The starting design was a 122-residue nanobody, modelled against the helices, strands and loops of a phosphotyrosine protein phosphatase I domain-containing protein from Bacteroidota. Every structure and outcome here was computed, and binding was never measured.

Target sequence: MIKNIILSILVIYTIFACETNSKSKEIVFVCTHGAARSPIATAYFNKLAKEHNLNYHAVFRGTEPDSSLTQETVNGLAIDGFDTKNWKPEKVTMNDIEKANKVITFDCSVPSASADEMIEWNGTPSISKDYNIARDVIKNHVEQLIEKLKKE

Starting nanobody: QVQLVESGGGLVQAGASLRLSCAASGSISDSGGSAFGWYRQAPGKQRELVAAIIAADDKTNYADSVKGRFTISRDRAKNMVYLQMNSLKPEDTAVYYCNFDFQSGSSYYDSWGQGTQVTVSS

Predicted complex (target, then binder):
Amino acid sequence: MIKNIILSILVIYTIFACETNSKSKEIVFVCTHGAARSPIATAYFNKLAKEHNLNYHAVFRGTEPDSSLTQETVNGLAIDGFDTKNWKPEKVTMNDIEKANKVITFDCSVPSASADEMIEWNGTPSISKDYNIARDVIKNHVEQLIEKLKKE
Amino acid sequence: QVQLVESGGGLVQAGASLRLSCAASGSISDSGGSAFGWYRQAPGKQRELVAAIIAADDKTNYADSVKGRFTISRDRAKNMVYLQMNSLKPEDTAVYYCNFDFQSGSSYYDSWGQGTQVTVSS
Repeated sequence: MIKNIILSILVIYTIFACETNSKSKEIVFVCTHGAARSPIATAYFNKLAKEHNLNYHAVFRGTEPDSSLTQETVNGLAIDGFDTKNWKPEKVTMNDIEKANKVITFDCSVPSASADEMIEWNGTPSISKDYNIARDVIKNHVEQLIEKLKKE
Repeated sequence: QVQLVESGGGLVQAGASLRLSCAASGSISDSGGSAFGWYRQAPGKQRELVAAIIAADDKTNYADSVKGRFTISRDRAKNMVYLQMNSLKPEDTAVYYCNFDFQSGSSYYDSWGQGTQVTVSS
């Protein structure tokens, strides 16, 4: 009986060890409202990570979230080829921070009990003033992050 | 959640063709950025993307190593995703996995099939 239990436990561990596919690592983008900068970063990150076969994905949060993305963000992302149907800002939680591989903030503060790595992308130009300029700043940051992740 | 079941793997000679099928069931959402994909994993190697198809608009993307030889397609009415593999090479030998990446901006999950073995002999 004990021998059979030990054998069953060993088989279970062998099965788990043979499943070498790890879950995708999560990047959390955070801005104040979760309605402009962090959705744009999320869209570009997820596209580029998939194109480069990186085992990473992104979600976005707000510290004081709006109920929806800004119209400029929705329109700009649509022109860029992203469909944001059913995208809604959600409030950042402690669980989000603790589970994240990286937390990236846009001019906002999150609890410093802190993910393995926190990164600040401050000073993004206004989305409502000029989407293309702001998007290009965010996209450049995302591209640099993707290059960093390719080396890890 | 989406469930995925692959079929169509097997042993073939170099230069042959093979068609993989993936039956998708459950709640399939066309939220922006969600995609079906085919991945493969050869022994001792990391899983790699082979082909992807965007759920909303059927735009496709391919790994450089398979461009011109492999085609991903979708039958929305049957909830099927296919990978047509032509001009197969021994280097294509791997377990092939169907994948669905769900995104809603604030949430992410992925679903994986069990895999189907493709073996290409010289």

Residues are numbered sequentially along each chain, not by an antibody scheme. The nanobody held the target's helical Lys50 through a salt bridge from Asp101 and a hydrogen bond from framework Tyr39. In CDR3, Gly105 paired backbones with target Phe60, Ser106 bonded to target Arg61 and Glu90, and Tyr108 rested on target His57. In CDR1, Gly32 made backbone hydrogen bonds to target Asp83 and Trp87. This design was the first incumbent, the best so far, on which each mutation was made and judged.

## Design 1

Leucine in place of Ile54, arginine in place of Ser104, glycine in place of Ser107 and glutamate in place of Asp110 were together predicted to be very harmful. Ile54 and Asp110 had lacked stable contacts, and the serines had only grazed the target. These sparse contacts did not explain why the variant could not be placed reliably.

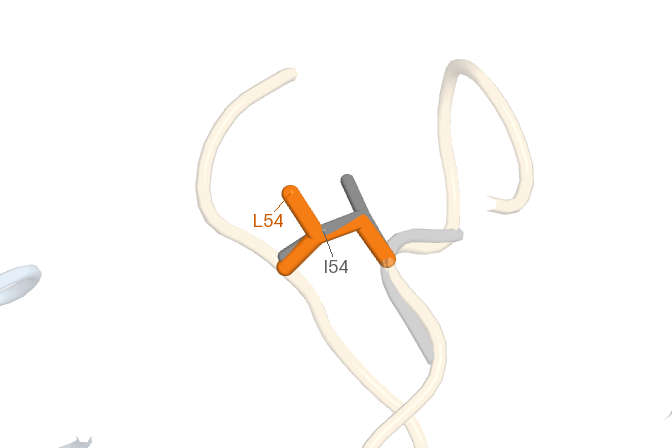
Leucine in place of Ile54, overlaid on the incumbent's pose, with the old side chain gray and the new orange; target residues, blue in other close-ups, are too distant to appear. Dashes in these pictures mark polar contacts in a single prediction; only those that persist from model to model count as bonds in the text.

## Design 2

Isoleucine in place of Ser104 was predicted to be helpful. The serine, in CDR3, had brushed target Asn86, Trp87 and Lys88, while isoleucine brushed only Asn86. The nanobody shifted, however, giving up Gly105's backbone bond to target Phe60 and bringing Ala35, Ala52 and Ile54 against target Lys50. The benefit probably came from this reseating, since a lysine's long hydrocarbon stem suits nonpolar neighbors. This design became the incumbent.

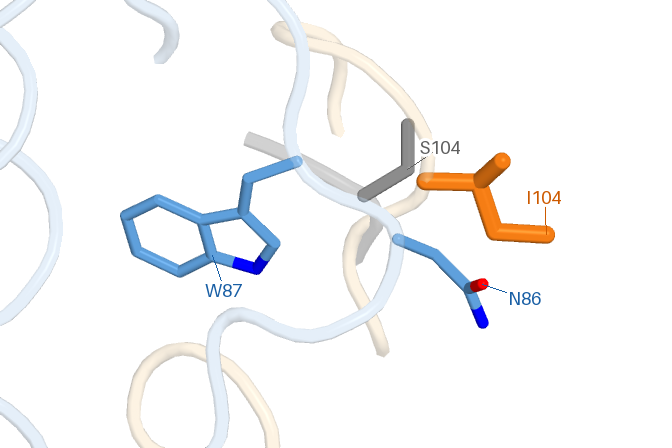
Isoleucine in place of Ser104, beside target Asn86 and Trp87.

## Design 3

Tyrosine in place of Lys59 was predicted to be strongly harmful. The lysine, in CDR2, had lain against target Glu51, and the variant had no dependable pose. Losing a positive charge near a carboxylate can be costly, but the contacts did not establish the cause.

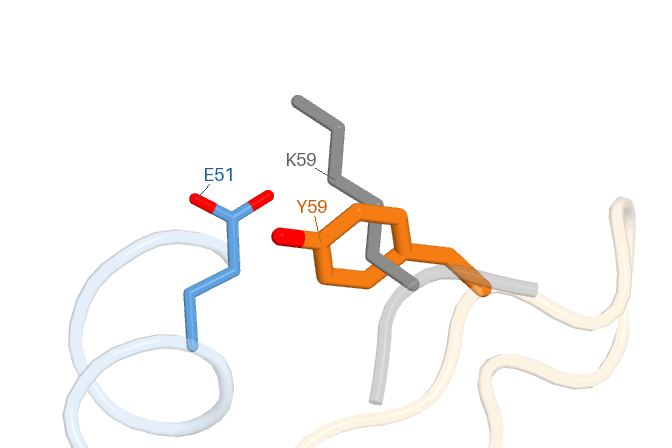
Tyrosine in place of Lys59, with target Glu51.

## Design 4

Lysine in place of Ser106 was predicted to do severe harm. In the incumbent, this CDR3 serine made backbone hydrogen bonds with target Phe60, Arg61 and Lys88, while its hydroxyl bonded to Arg61, Glu90 and the Phe60 backbone. No convincing complex emerged with lysine, which was probably too long for that close network.

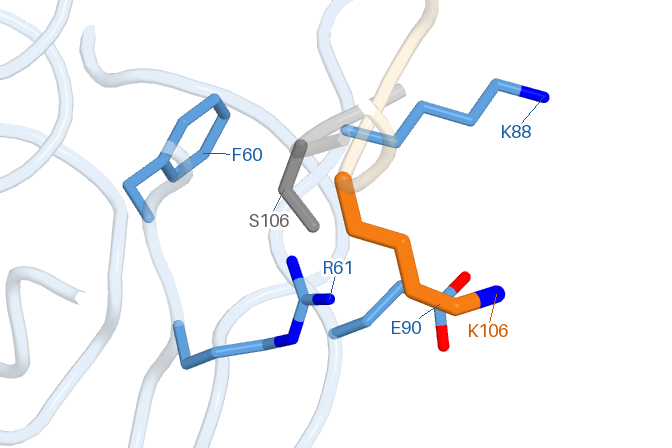
Lysine in place of Ser106, among target Phe60, Arg61, Lys88 and Glu90.

## Design 5

Arginine in place of Asp57, glutamine in place of Gly105, aspartate in place of Ser107 and tyrosine in place of Asp110 were jointly predicted to be very harmful. Asp57 had formed a salt bridge with target Lys47, Gly105 had paired backbones with target Asn86 and Lys88, and Ser107 had bonded to target Arg61. Charge reversal beside Lys47 may have unsettled the pose, though no single mutation could be blamed.

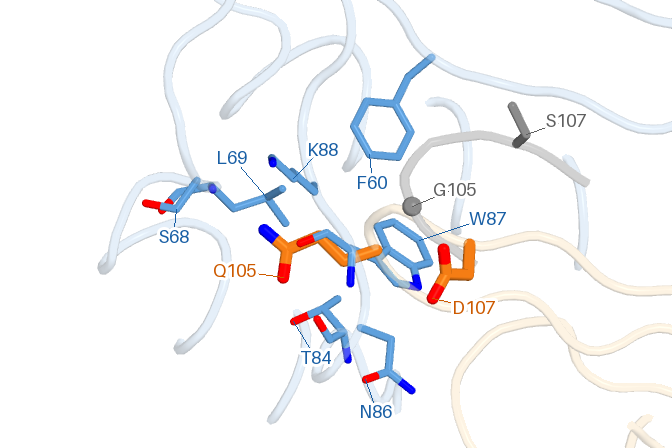
Glutamine in place of Gly105 and aspartate in place of Ser107, overlaid on the incumbent's pose near target Phe60, Asn86, Trp87 and Lys88.

## Design 6

Threonine in place of Ser107 was predicted to be highly harmful. Serine had hydrogen-bonded to target Arg61, and although threonine also carries a hydroxyl, the variant's placement was uncertain. Its extra methyl, branching next to the backbone, may have crowded the site or altered the loop.

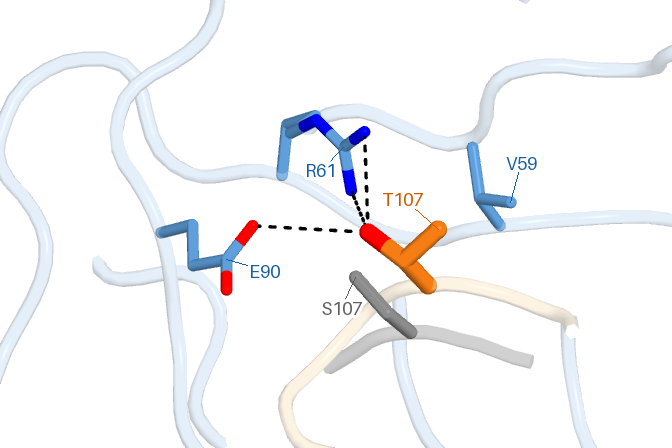
Threonine in place of Ser107, near target Val59, Arg61 and Glu90.

## Design 7

Leucine in place of Asp57 was predicted to be severely harmful. The CDR2 aspartate had paired with target Lys47, despite the like charge of target Glu51 nearby. Leucine, similar in shape but nonpolar, gave no reliable pose, suggesting that the salt bridge outweighed the repulsion.

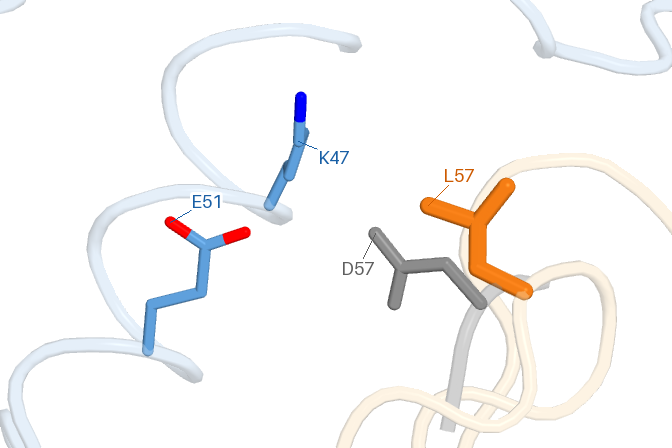
Leucine in place of Asp57, with target Lys47 and Glu51.

## Design 8

Glycine in place of Asp57, serine in place of Asn99, lysine in place of Ser106 and histidine in place of Ser107 were predicted to be very harmful as a set. The replaced side chains had bridged to target Lys47, grazed Lys50 and bonded around Arg61, and the variant could not be seated with confidence. Lysine at 106 had been damaging alone and may have sufficed here.

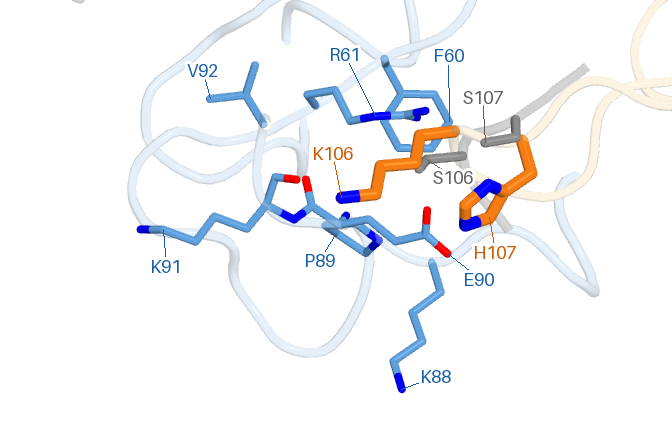
Lysine in place of Ser106 and histidine in place of Ser107, overlaid on the incumbent's pose near target Phe60, Arg61, Lys88 and Glu90.

## Design 9

Aspartate in place of Ser107 was predicted to be harmless. The hydrogen bond to target Arg61 became a salt bridge, but the new carboxylate also lay close to target Glu90. Attraction and repulsion plausibly cancelled, and the incumbent stayed.

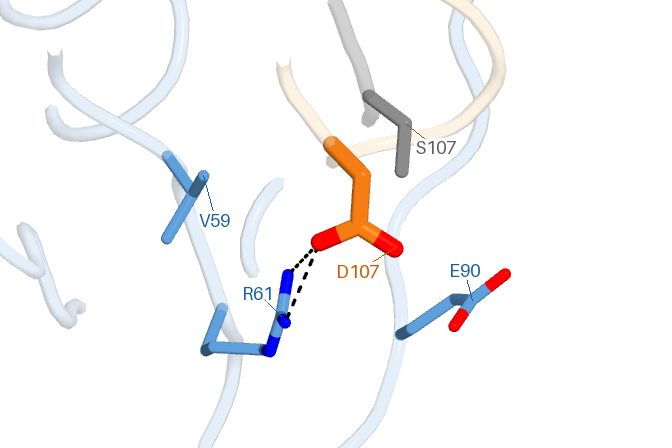
Aspartate in place of Ser107, near target Val59, Arg61 and Glu90.

## Design 10

Glutamate in place of both Asp57 and Asp101, tyrosine in place of Gly105 and tryptophan in place of Tyr108 were together predicted to be harmless. The longer acids kept the salt bridges to target Lys47 and Lys50, and tryptophan still lay on target His57. Tyr105 preserved glycine's backbone bonds and added packing against target Lys88 and Glu90. Elsewhere, Asn61 gained a hydrogen bond to target Glu51, and Ser106 another to Glu90. The added contacts brought no net advantage, and the mutations were not carried forward.

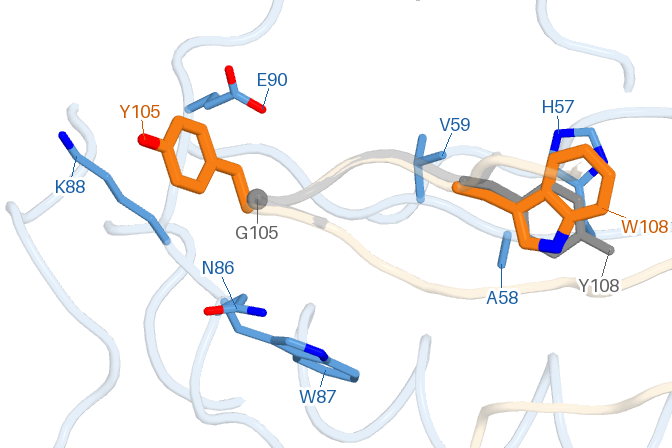
Tyrosine in place of Gly105 and tryptophan in place of Tyr108, with target His57, Asn86, Lys88 and Glu90.

## Design 11

Aspartate in place of Ser106 was predicted to be strongly harmful. Serine's hydroxyl can both donate and accept hydrogen bonds, whereas a carboxylate only accepts them and would face target Glu90 with a like charge. Either difference might explain the lack of a credible pose.

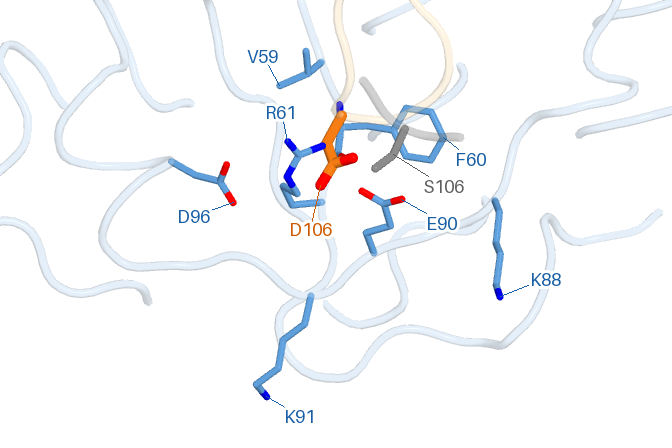
Aspartate in place of Ser106, overlaid on the incumbent's pose near target Phe60, Arg61, Lys88 and Glu90.

## Design 12

Glycine in place of Ala56, tyrosine in place of Lys59, asparagine in place of Ser107 and histidine in place of Tyr108 were together predicted to be very helpful. Position 56 lost a glancing contact with target Gly81, while the others kept their target partners: Tyr59 lay on Glu51, Asn107 bonded to Arg61 and His108 rested on His57. New hydrogen bonds linked Ser29 to target Asp83 and Asn61 to the backbone of target Glu51.

The gain may have reflected a better overall fit, with no one mutation earning the credit. Tyr59 had been very harmful alone, so its effect apparently depended on its companions. All four mutations passed into the new incumbent.

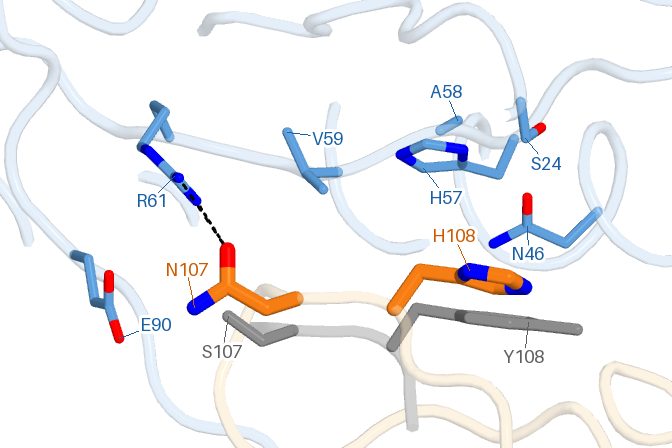
Histidine in place of Tyr108 and asparagine in place of Ser107, with target His57, Val59, Arg61 and Glu90.

## Design 13

Threonine in place of Asp30, tyrosine in place of Gly32, serine in place of Asn61 and phenylalanine in place of Asn107 were predicted to do great harm in combination. Asp30 had lacked a steady partner, but the others had hydrogen-bonded to target Gly81, Glu51 and Arg61, respectively. No trustworthy pose remained, and the effects of added bulk and altered polar groups could not be separated.

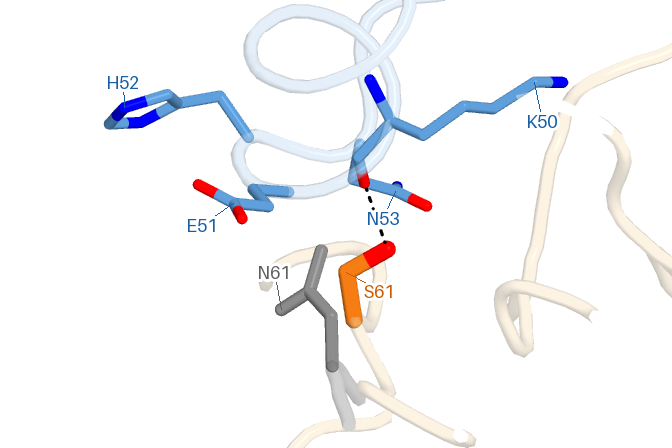
Serine in place of Asn61, beside target Lys50, Glu51, His52 and Asn53.

## Design 14

Glutamine in place of His108 was predicted to be highly harmful. Tyrosine, tryptophan and histidine had each lain against target His57, whereas glutamine left the nanobody's position in doubt. The site probably needed a flat aromatic ring, which a flexible amide could not replace.

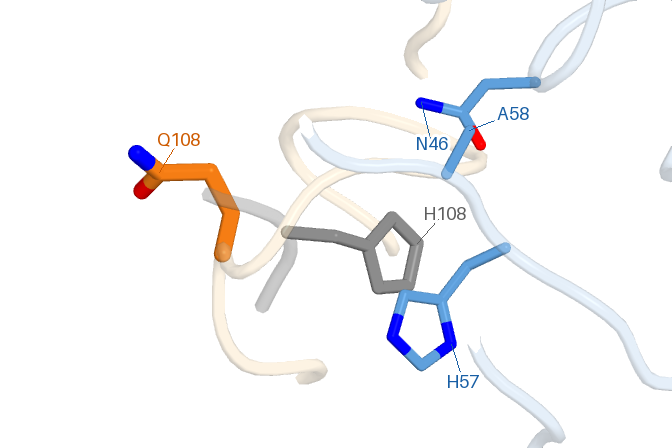
Glutamine in place of His108, overlaid on the incumbent's pose near target Asn46, His57 and Ala58.

## Design 15

Proline in place of Ser106 was predicted to be very harmful. The nanobody still docked, with proline keeping a backbone bond to target Phe60 and touching Phe60, Lys88 and Glu90. Serine's other hydrogen bonds vanished, as did those from Asn61 to target Glu51 and Gly105 to target Lys88. Proline has neither a hydroxyl nor a backbone NH, and packing apparently could not compensate.

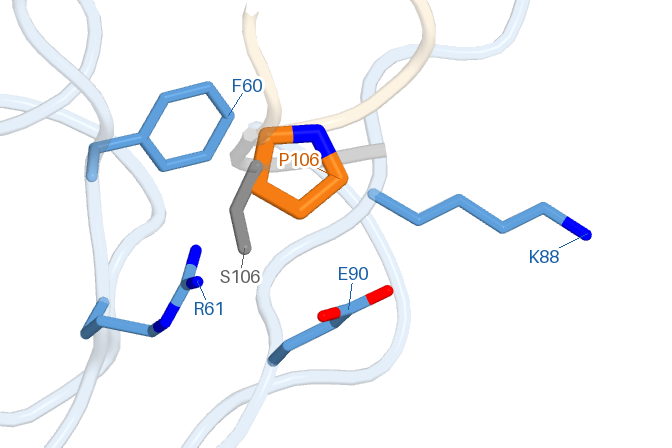
Proline in place of Ser106, among target Phe60, Arg61, Lys88 and Glu90.

## Design 16

Valine in place of Gly33, tryptophan in place of Ala52, threonine in place of Ile104 and arginine in place of Gly105 were collectively predicted to be severely harmful. Gly33 had skimmed the target's helix near Lys47, Ala52 had pressed on target Lys50, and the CDR3 pair had met the target's Asn86 loop. Enlarging three small residues may have prevented a well-defined pose, but the individual effects were unresolved.

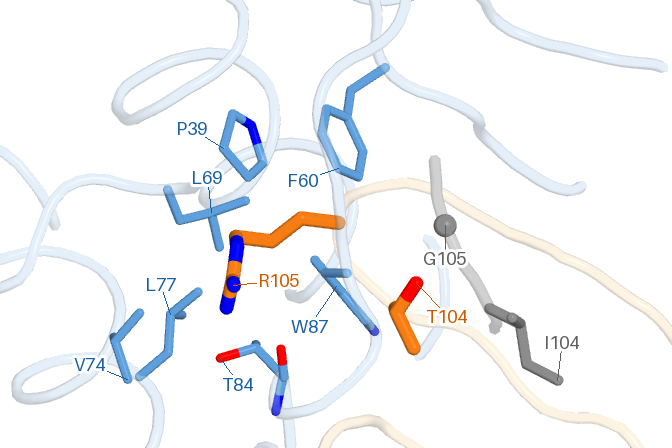
Arginine in place of Gly105 and threonine in place of Ile104, overlaid on the incumbent's pose near target Phe60, Leu69, Thr84 and Trp87.

## Design 17

Arginine in place of Ser29 was predicted to be strongly harmful. The CDR1 serine had hydrogen-bonded to target Asp83; arginine instead sat near the like charge of target Lys85. Ser31 and Asn61 lost their bonds to the target backbone, although Gln103 gained one to target Asn46. Repulsion and the lost bonds probably outweighed that gain.

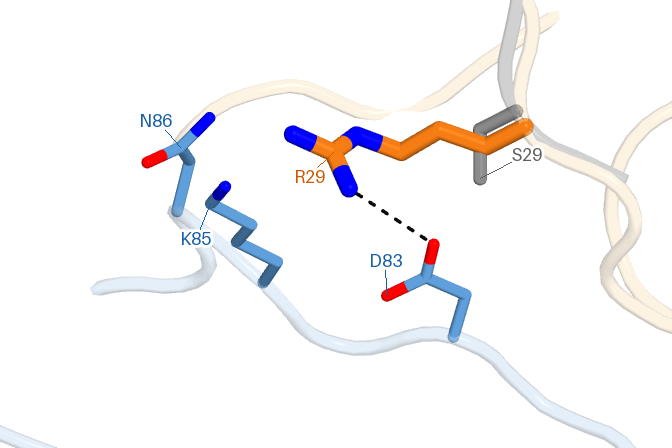
Arginine in place of Ser29, near target Asp83, Lys85 and Asn86.

## Design 18

Leucine in place of Asn61 was predicted to do severe harm. The CDR2 asparagine had rested on target Glu51 and hydrogen-bonded to its backbone. Leucine offered similar bulk without the amide and yielded no secure placement, suggesting that the polar bond mattered.

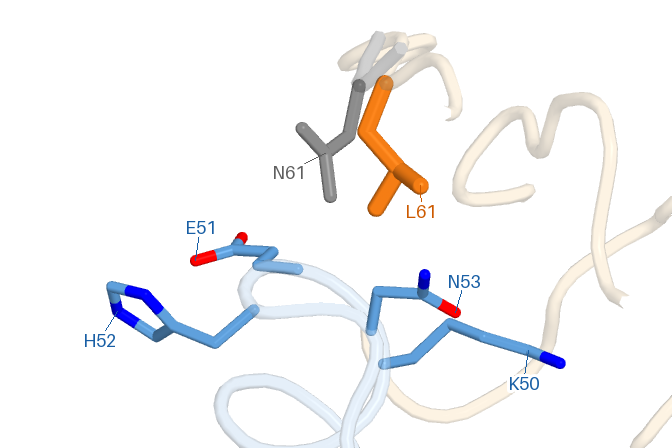
Leucine in place of Asn61, beside target Lys50, Glu51, His52 and Asn53.

## What the predictions favored

Design 12 was the best overall, carrying Gly56, Tyr59, Ile104, Asn107 and His108. It was predicted to be far better than the start, although its modelled interface was only moderately confident.

Its sequence: QVQLVESGGGLVQAGASLRLSCAASGSISDSGGSAFGWYRQAPGKQRELVAAIIAGDDYTNYADSVKGRFTISRDRAKNMVYLQMNSLKPEDTAVYYCNFDFQIGSNHYDSWGQGTQVTVSS

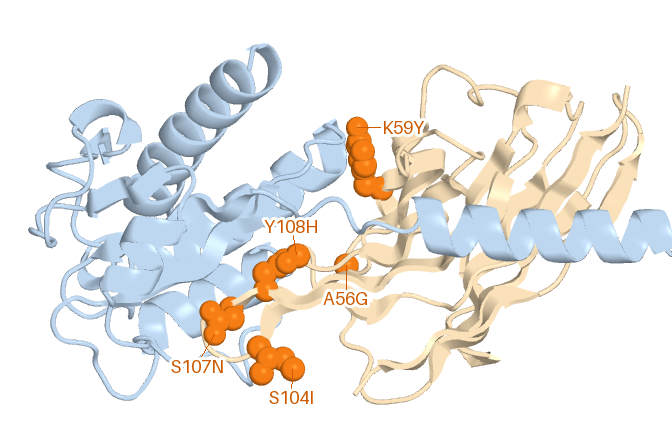
The whole final complex, with the target pale blue, the nanobody pale orange and side chains that differ from the start as orange spheres.

Along the target's helix, the predictions favored acids at binder positions 57 and 101, paired with target Lys47 and Lys50. The binder's Tyr39 and nonpolar Ala35, Ala52 and Ile54 surrounded Lys50, while its Asn61 supplied an amide to the backbone of target Glu51.

Along the target's strands, they favored serine at binder position 106, a compact polar side chain without branching beside the backbone at 107, and an aromatic ring at 108. The target's loop was held by the binder's Ser29 and Ser31 and the backbones of Gly32 and Gly105. Isoleucine was preferred to serine at 104, apparently for its effect on the pose.

The predictions disfavored lysine, aspartate or proline at binder position 106, threonine at 107, glutamine at 108, leucine at 57 or 61, and arginine at 29. Tyrosine at 59 was favored only as part of a combination, and extra contacts alone did not ensure a better predicted binder.